User: The target is an Actinomycetes cytoplasmic protein: MQSDPVVTNPQFYRVIFENERVRVLEYLDRPGDETVPHRHPDSVMFTLTAFQRRLSSGGRSVDVDLPEGVARWLPAQEHSGSNIGDTATHTIFVELKEPVPATLTPGTPGTPGRPEPLGPDATERRGPLLD

The starting minibinder: DLFKKRRTLSSFSEKEKEKLDEDGDKLYDTAVDIQQLIVQYKEIEEKAKDPDSDSEIPEEELEELEKEIPRGPRKFLRRLARFIKNILRDQEKQ

A model of the two together, with the target as the first chain:
């Protein structure tokens, strides 16, 4: 079963570069567009435009509102998304092909029944210590 | 098709392809640095939340992590911008 975004959503994702370590995708859509479910590996996403998206996985959803020109870690996840804003969604994904040497401690979630991540990390930094 | 303006990889010289491959490897390195900083920070947060844990996290290590977190995205952005400029450069020669 194939869940690769380029295979499942070829109208929105295009490969712009690939080598042994990374695959770089360009994503582009318009207000109201929706993707079918697909699975991202660990990646860094970079916003070429500001956008508002609703990401869904199972019965969960999150709204993502990001400015232009920022980078965010996107942990591996399966989701679908819709452009709920007034602007295009135009992003670059730098997908990692090799396992990251450092990993979170497996099987020790912060809460019971910890769900798979949905969306990019909400914050890259902790509160006032990072300002 | 919005992607048609992009130069295809088959039109790059072998020297250009080698440079793009080097830039891709640098993107990987900076992405891994970002991810590793996030993982280390989350591990510290999880240990701090455990009321029965007697583990002590060195304050110097935490301070260094918090100084490094904003540098990762900045470094990534510089490498990405260079990479995109190289790949998308010829699209504007019409």
């Amino acid at each position: 079963m194939q869940s690769d975004p380029v295979v499942t959503n070829p109208q929105f994702y295009r490969v712009i570069f690939e080598n042994e370590r990374v695959r770089v995708l360009e994503y582009l859509d318009r207000p109201g567009d929706e993707t079918v479910p697909h699975r991202h590996p660990d990646s860094v996403m970079f916003t070429l435009t500001a956008f508002q998206r609703r990401l869904s996985s199972g019965g969960r959803s999150v709204d993502v509102d990001l400015p232009e020109g920022v980078a965010r870690w996107l942990p591996a996840q399966e989701h679908s998304g819709s452009n709920i804003g007034d602007t295009a969604t135009h992003t670059i994904f730098v997908e990692l092909k090799e396992p990251v040497p450092a990993t979170l401690t497996p099987g020790t979630p912060g809460t019971p029944g910890r769900p798979e991540p949905l969306g990019p990390d909400a914050t890259e930094r902790r509160g006032p210590l990072l300002d | 098709d919005l992607f048609k303006k992009r130069r295809t990889l088959s039109s790059f010289s072998e020297k250009e392809k080698e440079k793009l491959d080097e830039d891709g490897d640098k993107l990987y390195d900076t992405a891994v640095d970002i991810q590793q900083l996030i993982v280390q920070y989350k591990e510290i947060e999880e240990k701090a939340k455990d009321p029965d844990s007697d583990s002590e996290i060195p304050e110097e290590e935490l301070e260094e992590l918090e100084k490094e977190i904003p540098r990762g995205p900045r470094k990534f952005l510089r490498r990405l911008a260079r990479f995109i400029k190289n790949i998308l450069r010829d699209q504007e020669k019409q």

Expert: Every structure and outcome here is computed, with no lab measurement behind it.

User: Binder Gly24 grazes target Phe17, Asn19 and Val22. Is complex formation favoured or disfavoured by histidine in its place?

Expert: Disfavoured, the prediction says, so the start remains the baseline. No reliable pose emerges; perhaps a ring cannot fit there.

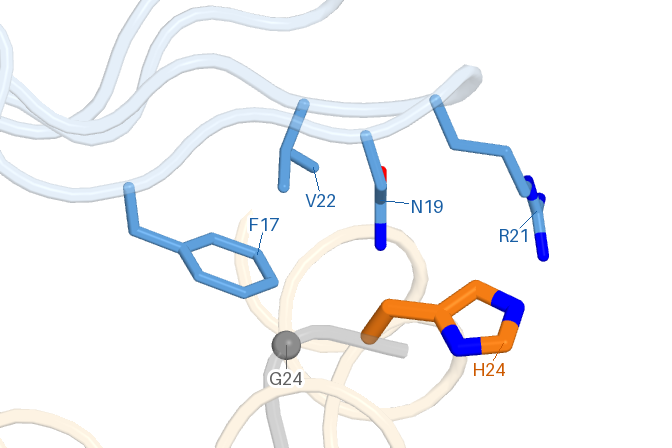
Histidine in place of Gly24 (old residue gray, new orange), with target Phe17, Asn19, Arg21 and Val22 (blue). Throughout, dashed lines are the polar contacts of just the one model drawn; the text follows the consensus of the predictions, so the two can differ.

User: Binder Arg6 salt-bridges target Glu26, while binder Tyr28 contacts target Arg21, Val22 and Leu96 and hydrogen-bonds Glu98. Would leucine in place of Arg6 plus arginine in place of Tyr28 bind weaker than the baseline, or stronger?

Expert: Weaker, as predicted, with placement uncertain. Lost charge pairing or aromatic packing could be responsible.

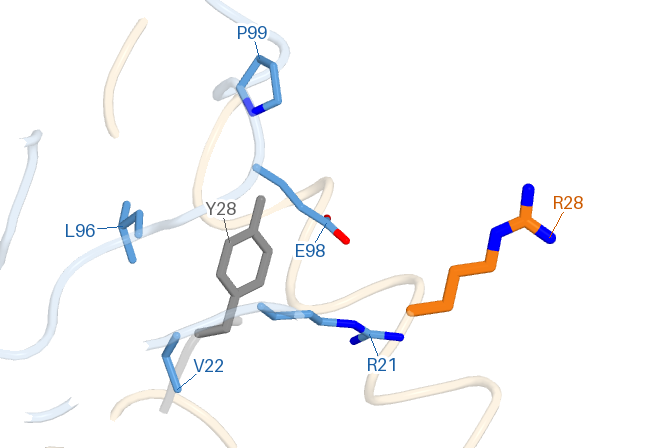
Arginine in place of Tyr28, overlaid on the earlier pose, with target Arg21, Val22, Leu96 and Glu98.

User: Binder Ile84 rests against target Ile92. Methionine in its place: keep, cut, or indifferent?

Expert: Indifferent; predicted binding is flat, so isoleucine stays. Methionine meets target Ile16 instead, apparently an even hydrophobic trade.

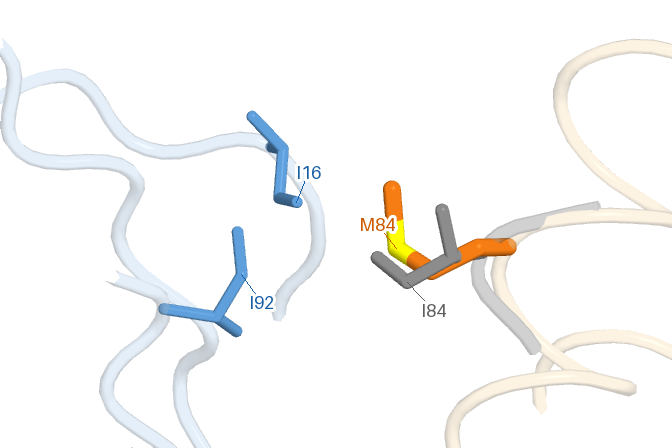
Methionine in place of Ile84, with target Ile16 and Ile92.

User: Binder Asp21 hydrogen-bonds target Asn19. How does arginine in its place fare against the baseline?

Expert: It is predicted to fare worse, with no dependable pose. Long, positive arginine probably cannot reproduce aspartate's hydrogen bonding.

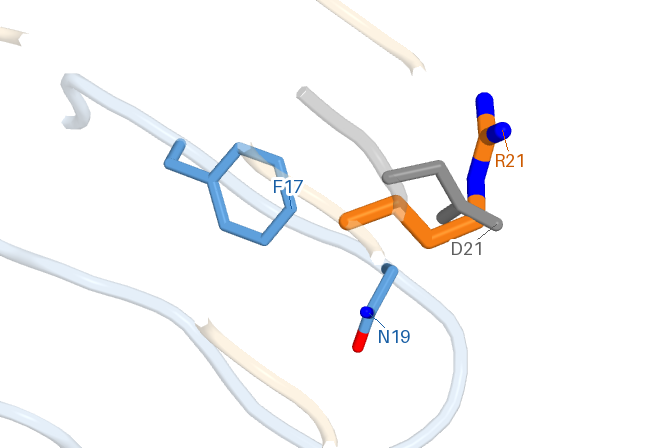
Arginine in place of Asp21, with target Phe17 and Asn19.

User: Binder Leu80 leans on target Phe46. Say whether phenylalanine in its place hurts or helps.

Expert: Neither, as modelled, so leucine stays. The pose moves and the ring reaches target Phe46, Ile92 and Val94, suggesting room for bulk but no reward.

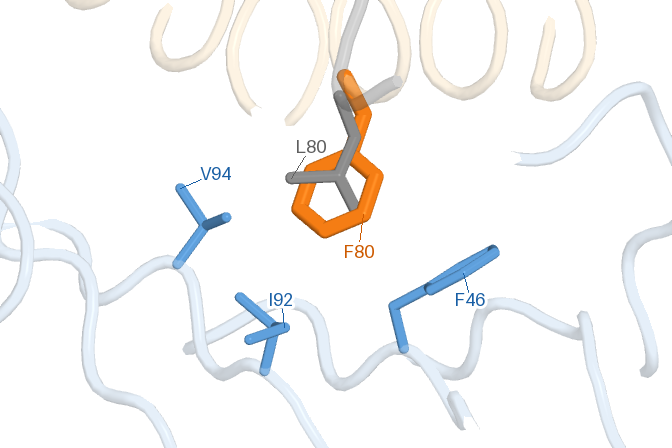
Phenylalanine in place of Leu80, with target Phe46, Ile92 and Val94.

User: This step puts isoleucine in place of Leu2, phenylalanine in place of Glu43 and tyrosine in place of Phe83. Leu2 touches target Leu28, Glu43 has no regular partner, and Phe83 touches target Phe17 and Val24. Is complex formation favoured?

Expert: Disfavoured in the prediction. With three swaps and no trustworthy pose, the cause is unresolved.

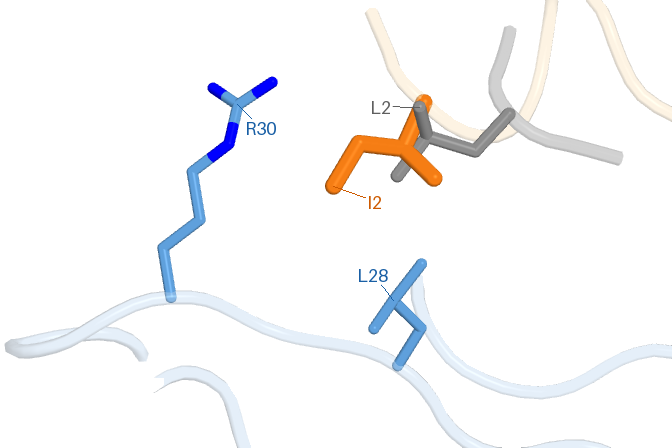
Isoleucine in place of Leu2, with target Leu28 and Arg30.

User: Pro70, in the binder's second helix, makes no lasting target contact. Would arginine in its place bind weaker or stronger?

Expert: Stronger is the prediction, and this becomes the baseline. Arg70 has no lasting contact either, but the binder repositions: its Leu2 gains target Asp29 and its Ile84 target Phe46, while its Ile38 loses target Trp73 and its Phe76 target Val94. Removing proline may let the helix settle differently.

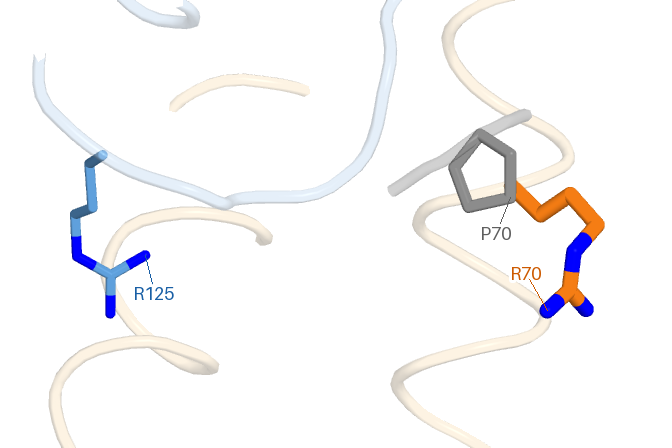
Arginine in place of Pro70, with target Arg125.

User: Binder Glu66 lacks a regular target partner. Give me a call on lysine in its place.

Expert: Indifferent; computed binding is flat, and glutamate stays. Lysine finds no partner either, which likely explains it.

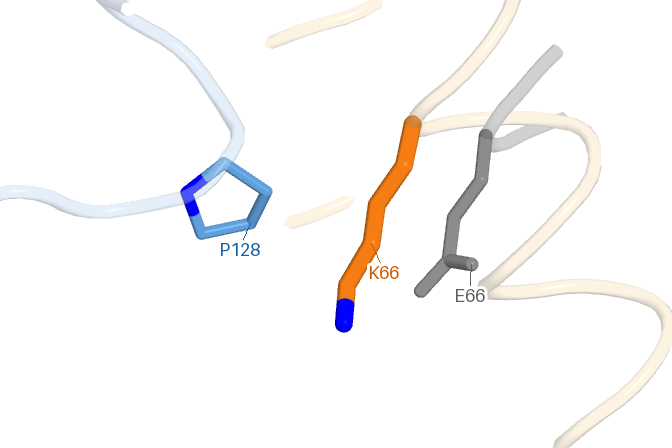
Lysine in place of Glu66, with target Pro128.

User: Phe3, in the binder's opening loop, nestles among target Phe12, Arg14, Glu26 and Leu28. How does leucine in its place fare?

Expert: Worse, by prediction. The pose changes, Leu3 holds no stable contact, and binder Leu2 loses target Asp29 and Arg30. The ring probably anchors this loop.

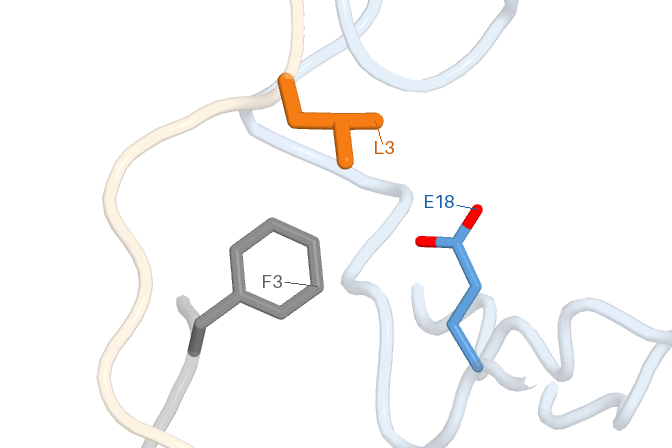
Leucine in place of Phe3, with the old binder overlaid on the new pose and target Glu18 drawn.

User: Take tyrosine in place of that same Phe3, plus aspartate in place of Gln91, which lacks a target partner. Does that hurt or help?

Expert: It hurts predicted binding. Neither new residue engages steadily. The binder moves, its Leu2 loses target Asp29, and target Arg21 trades a salt bridge with binder Asp29 for one with binder Asp25. The added hydroxyl may fit poorly, though this step cannot separate the swaps.

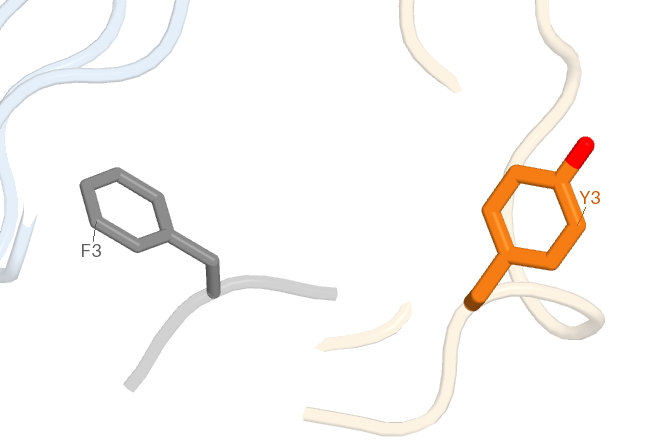
Tyrosine in place of Phe3, with the old binder overlaid on the new pose.

User: Binder Ala81 has no consistent target contact. Is complex formation favoured or disfavoured by arginine in its place?

Expert: Favoured, as computed, so it joins the baseline. Arg81 lies against target Phe46 and hydrogen-bonds the backbone of target Gly69. Using both its greasy stem and polar tip plausibly outweighs losing the bridge between binder Asp29 and target Arg21.

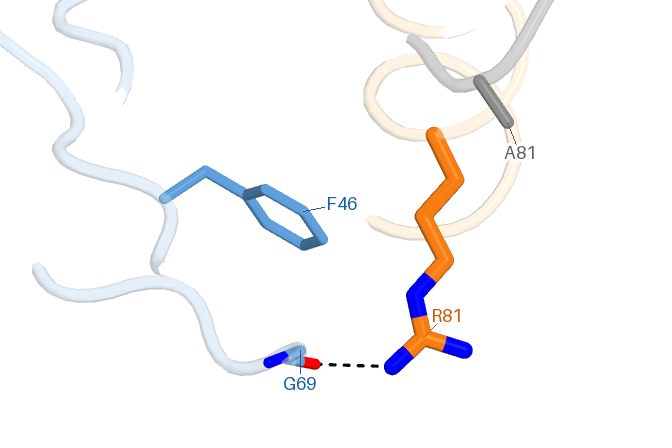
Arginine in place of Ala81, with target Phe46 and Gly69.

User: Binder Asp25 hydrogen-bonds target Asn19 and salt-bridges target Arg21. Would proline in its place bind weaker or stronger?

Expert: Far weaker, the prediction says, with no credible pose. Proline can supply neither side-chain interaction and probably disrupts the first helix.

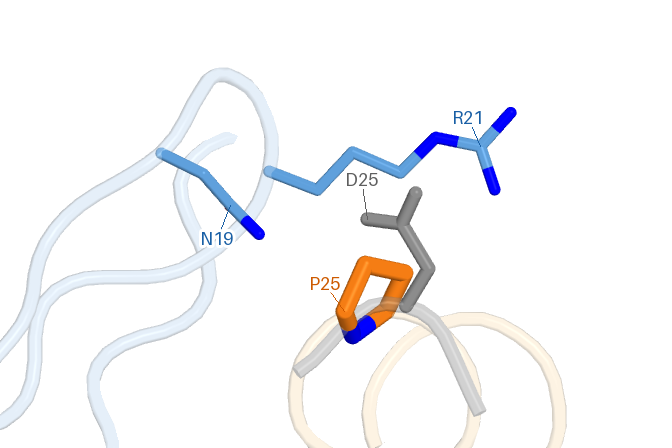
Proline in place of Asp25, with target Asn19 and Arg21.

User: Binder Val32 just brushes target Pro101. Phenylalanine in its place: keep, cut, or indifferent?

Expert: Indifferent; expected binding is flat, so valine stays. The ring makes no persistent contact, seemingly finding nothing to fill.

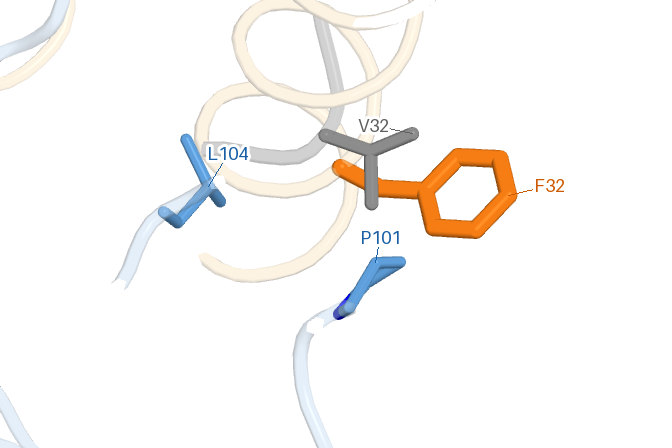
Phenylalanine in place of Val32, with target Pro101 and Leu104.

User: Binder Phe76 presses against target Val44. How does valine in its place fare?

Expert: It fares worse in the prediction. Valine seems too short to keep that contact, and binder Gln35 also loses target Leu104.

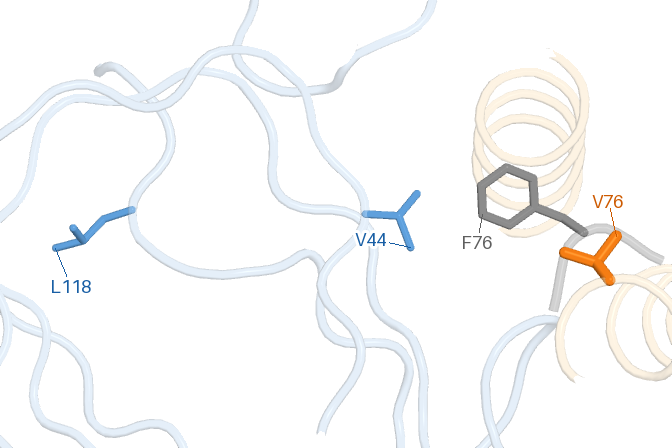
Valine in place of Phe76, with target Val44 and Leu118.

User: Now take lysine in place of Glu66 with glutamate in place of Pro73. Neither original residue touches the target consistently. Does the pair hurt or help?

Expert: It helps predicted binding, and both enter the baseline. Glu73 meets target Leu129, and binder Tyr28 gains a hydrogen bond to target Glu98's backbone. Lys66 remains unengaged and is neutral alone on an earlier baseline, so position 73 is the likelier cause, through its contact or the loss of proline.

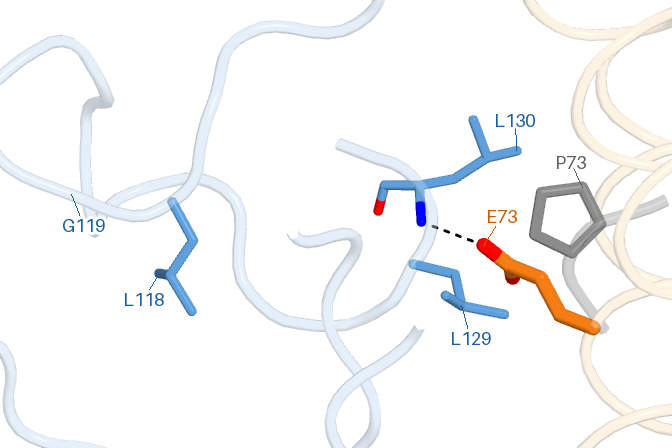
Glutamate in place of Pro73, with target Leu118, Gly119, Leu129 and Leu130.

User: Consider tyrosine in place of Arg6, asparagine in place of Lys42 and alanine in place of Leu77. Arg6 bridges to target Glu26 but abuts target Arg14, Lys42 sits near target Arg126, and Leu77 skims target Ala71. Is complex formation favoured or disfavoured?

Expert: Favoured, as modelled; all three are kept. Tyr6 grazes target His90, Asn42 has no stable partner, and Ala77 touches target Phe46. In the altered pose, binder Gln35 hydrogen-bonds target Asp42 and binder Glu46 salt-bridges target Arg114. However, binder Arg70 nears like-charged target Arg72, binder Tyr28 loses its new hydrogen bond, and binder Phe83 leaves target Val24. Reduced repulsion at positions 6 and 42 may contribute, but no swap is isolated.

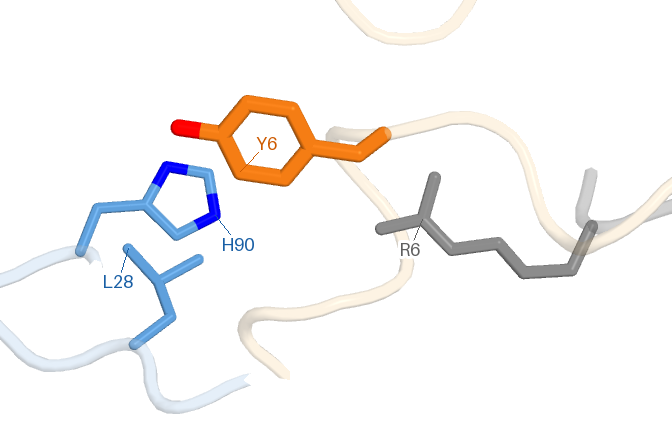
Tyrosine in place of Arg6, with the old binder overlaid on the new pose and target Leu28 and His90 drawn.

User: Which design comes out best?

Expert: This one, predicted to bind far better than the start: DLFKKYRTLSSFSEKEKEKLDEDGDKLYDTAVDIQQLIVQYNEIEEKAKDPDSDSEIPEEELEELKKEIRRGERKFARRLRRFIKNILRDQEKQ

It carries Tyr6, Asn42, Lys66, Arg70, Glu73, Ala77 and Arg81, and its interface is confidently modelled.

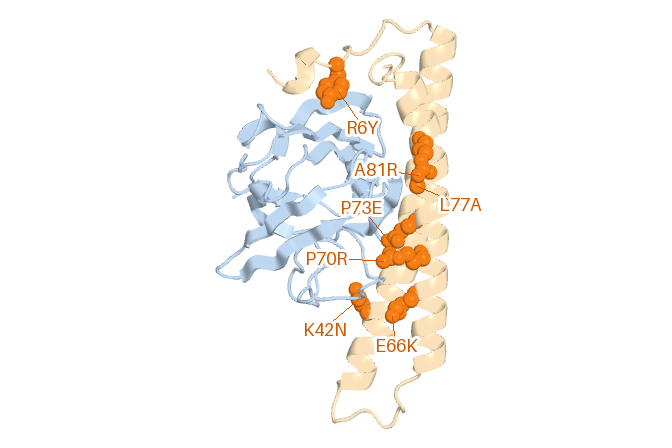
The whole final complex, target pale blue and binder pale orange, with side chains changed from the start as orange spheres.

User: What does this target want from a binder?

Expert: The predictions favour hydrophobic packing edged with polar contacts. Keep phenylalanine at binder position 3, against target Phe12, Arg14 and Leu28, and at 76, against target Val44 and Val94. Binder Tyr28 covers target Val22 and Leu96, and binder Phe83 meets target Phe17, though neither is varied alone. Binder positions 80 and 84, by target Ile92, each tolerate another hydrophobic side chain.

They also favour binder aspartates at 21 and 25 for target Asn19, and arginine at 81 for target Phe46 and Gly69. Arginine is preferred over proline at 70, and probably glutamate at 73; these end up salt-bridging target Asp121 and Arg72, respectively.

The predictions argue against shrinking binder Phe3 or Phe76, and against histidine at 24, arginine at 21 and, above all, proline at 25.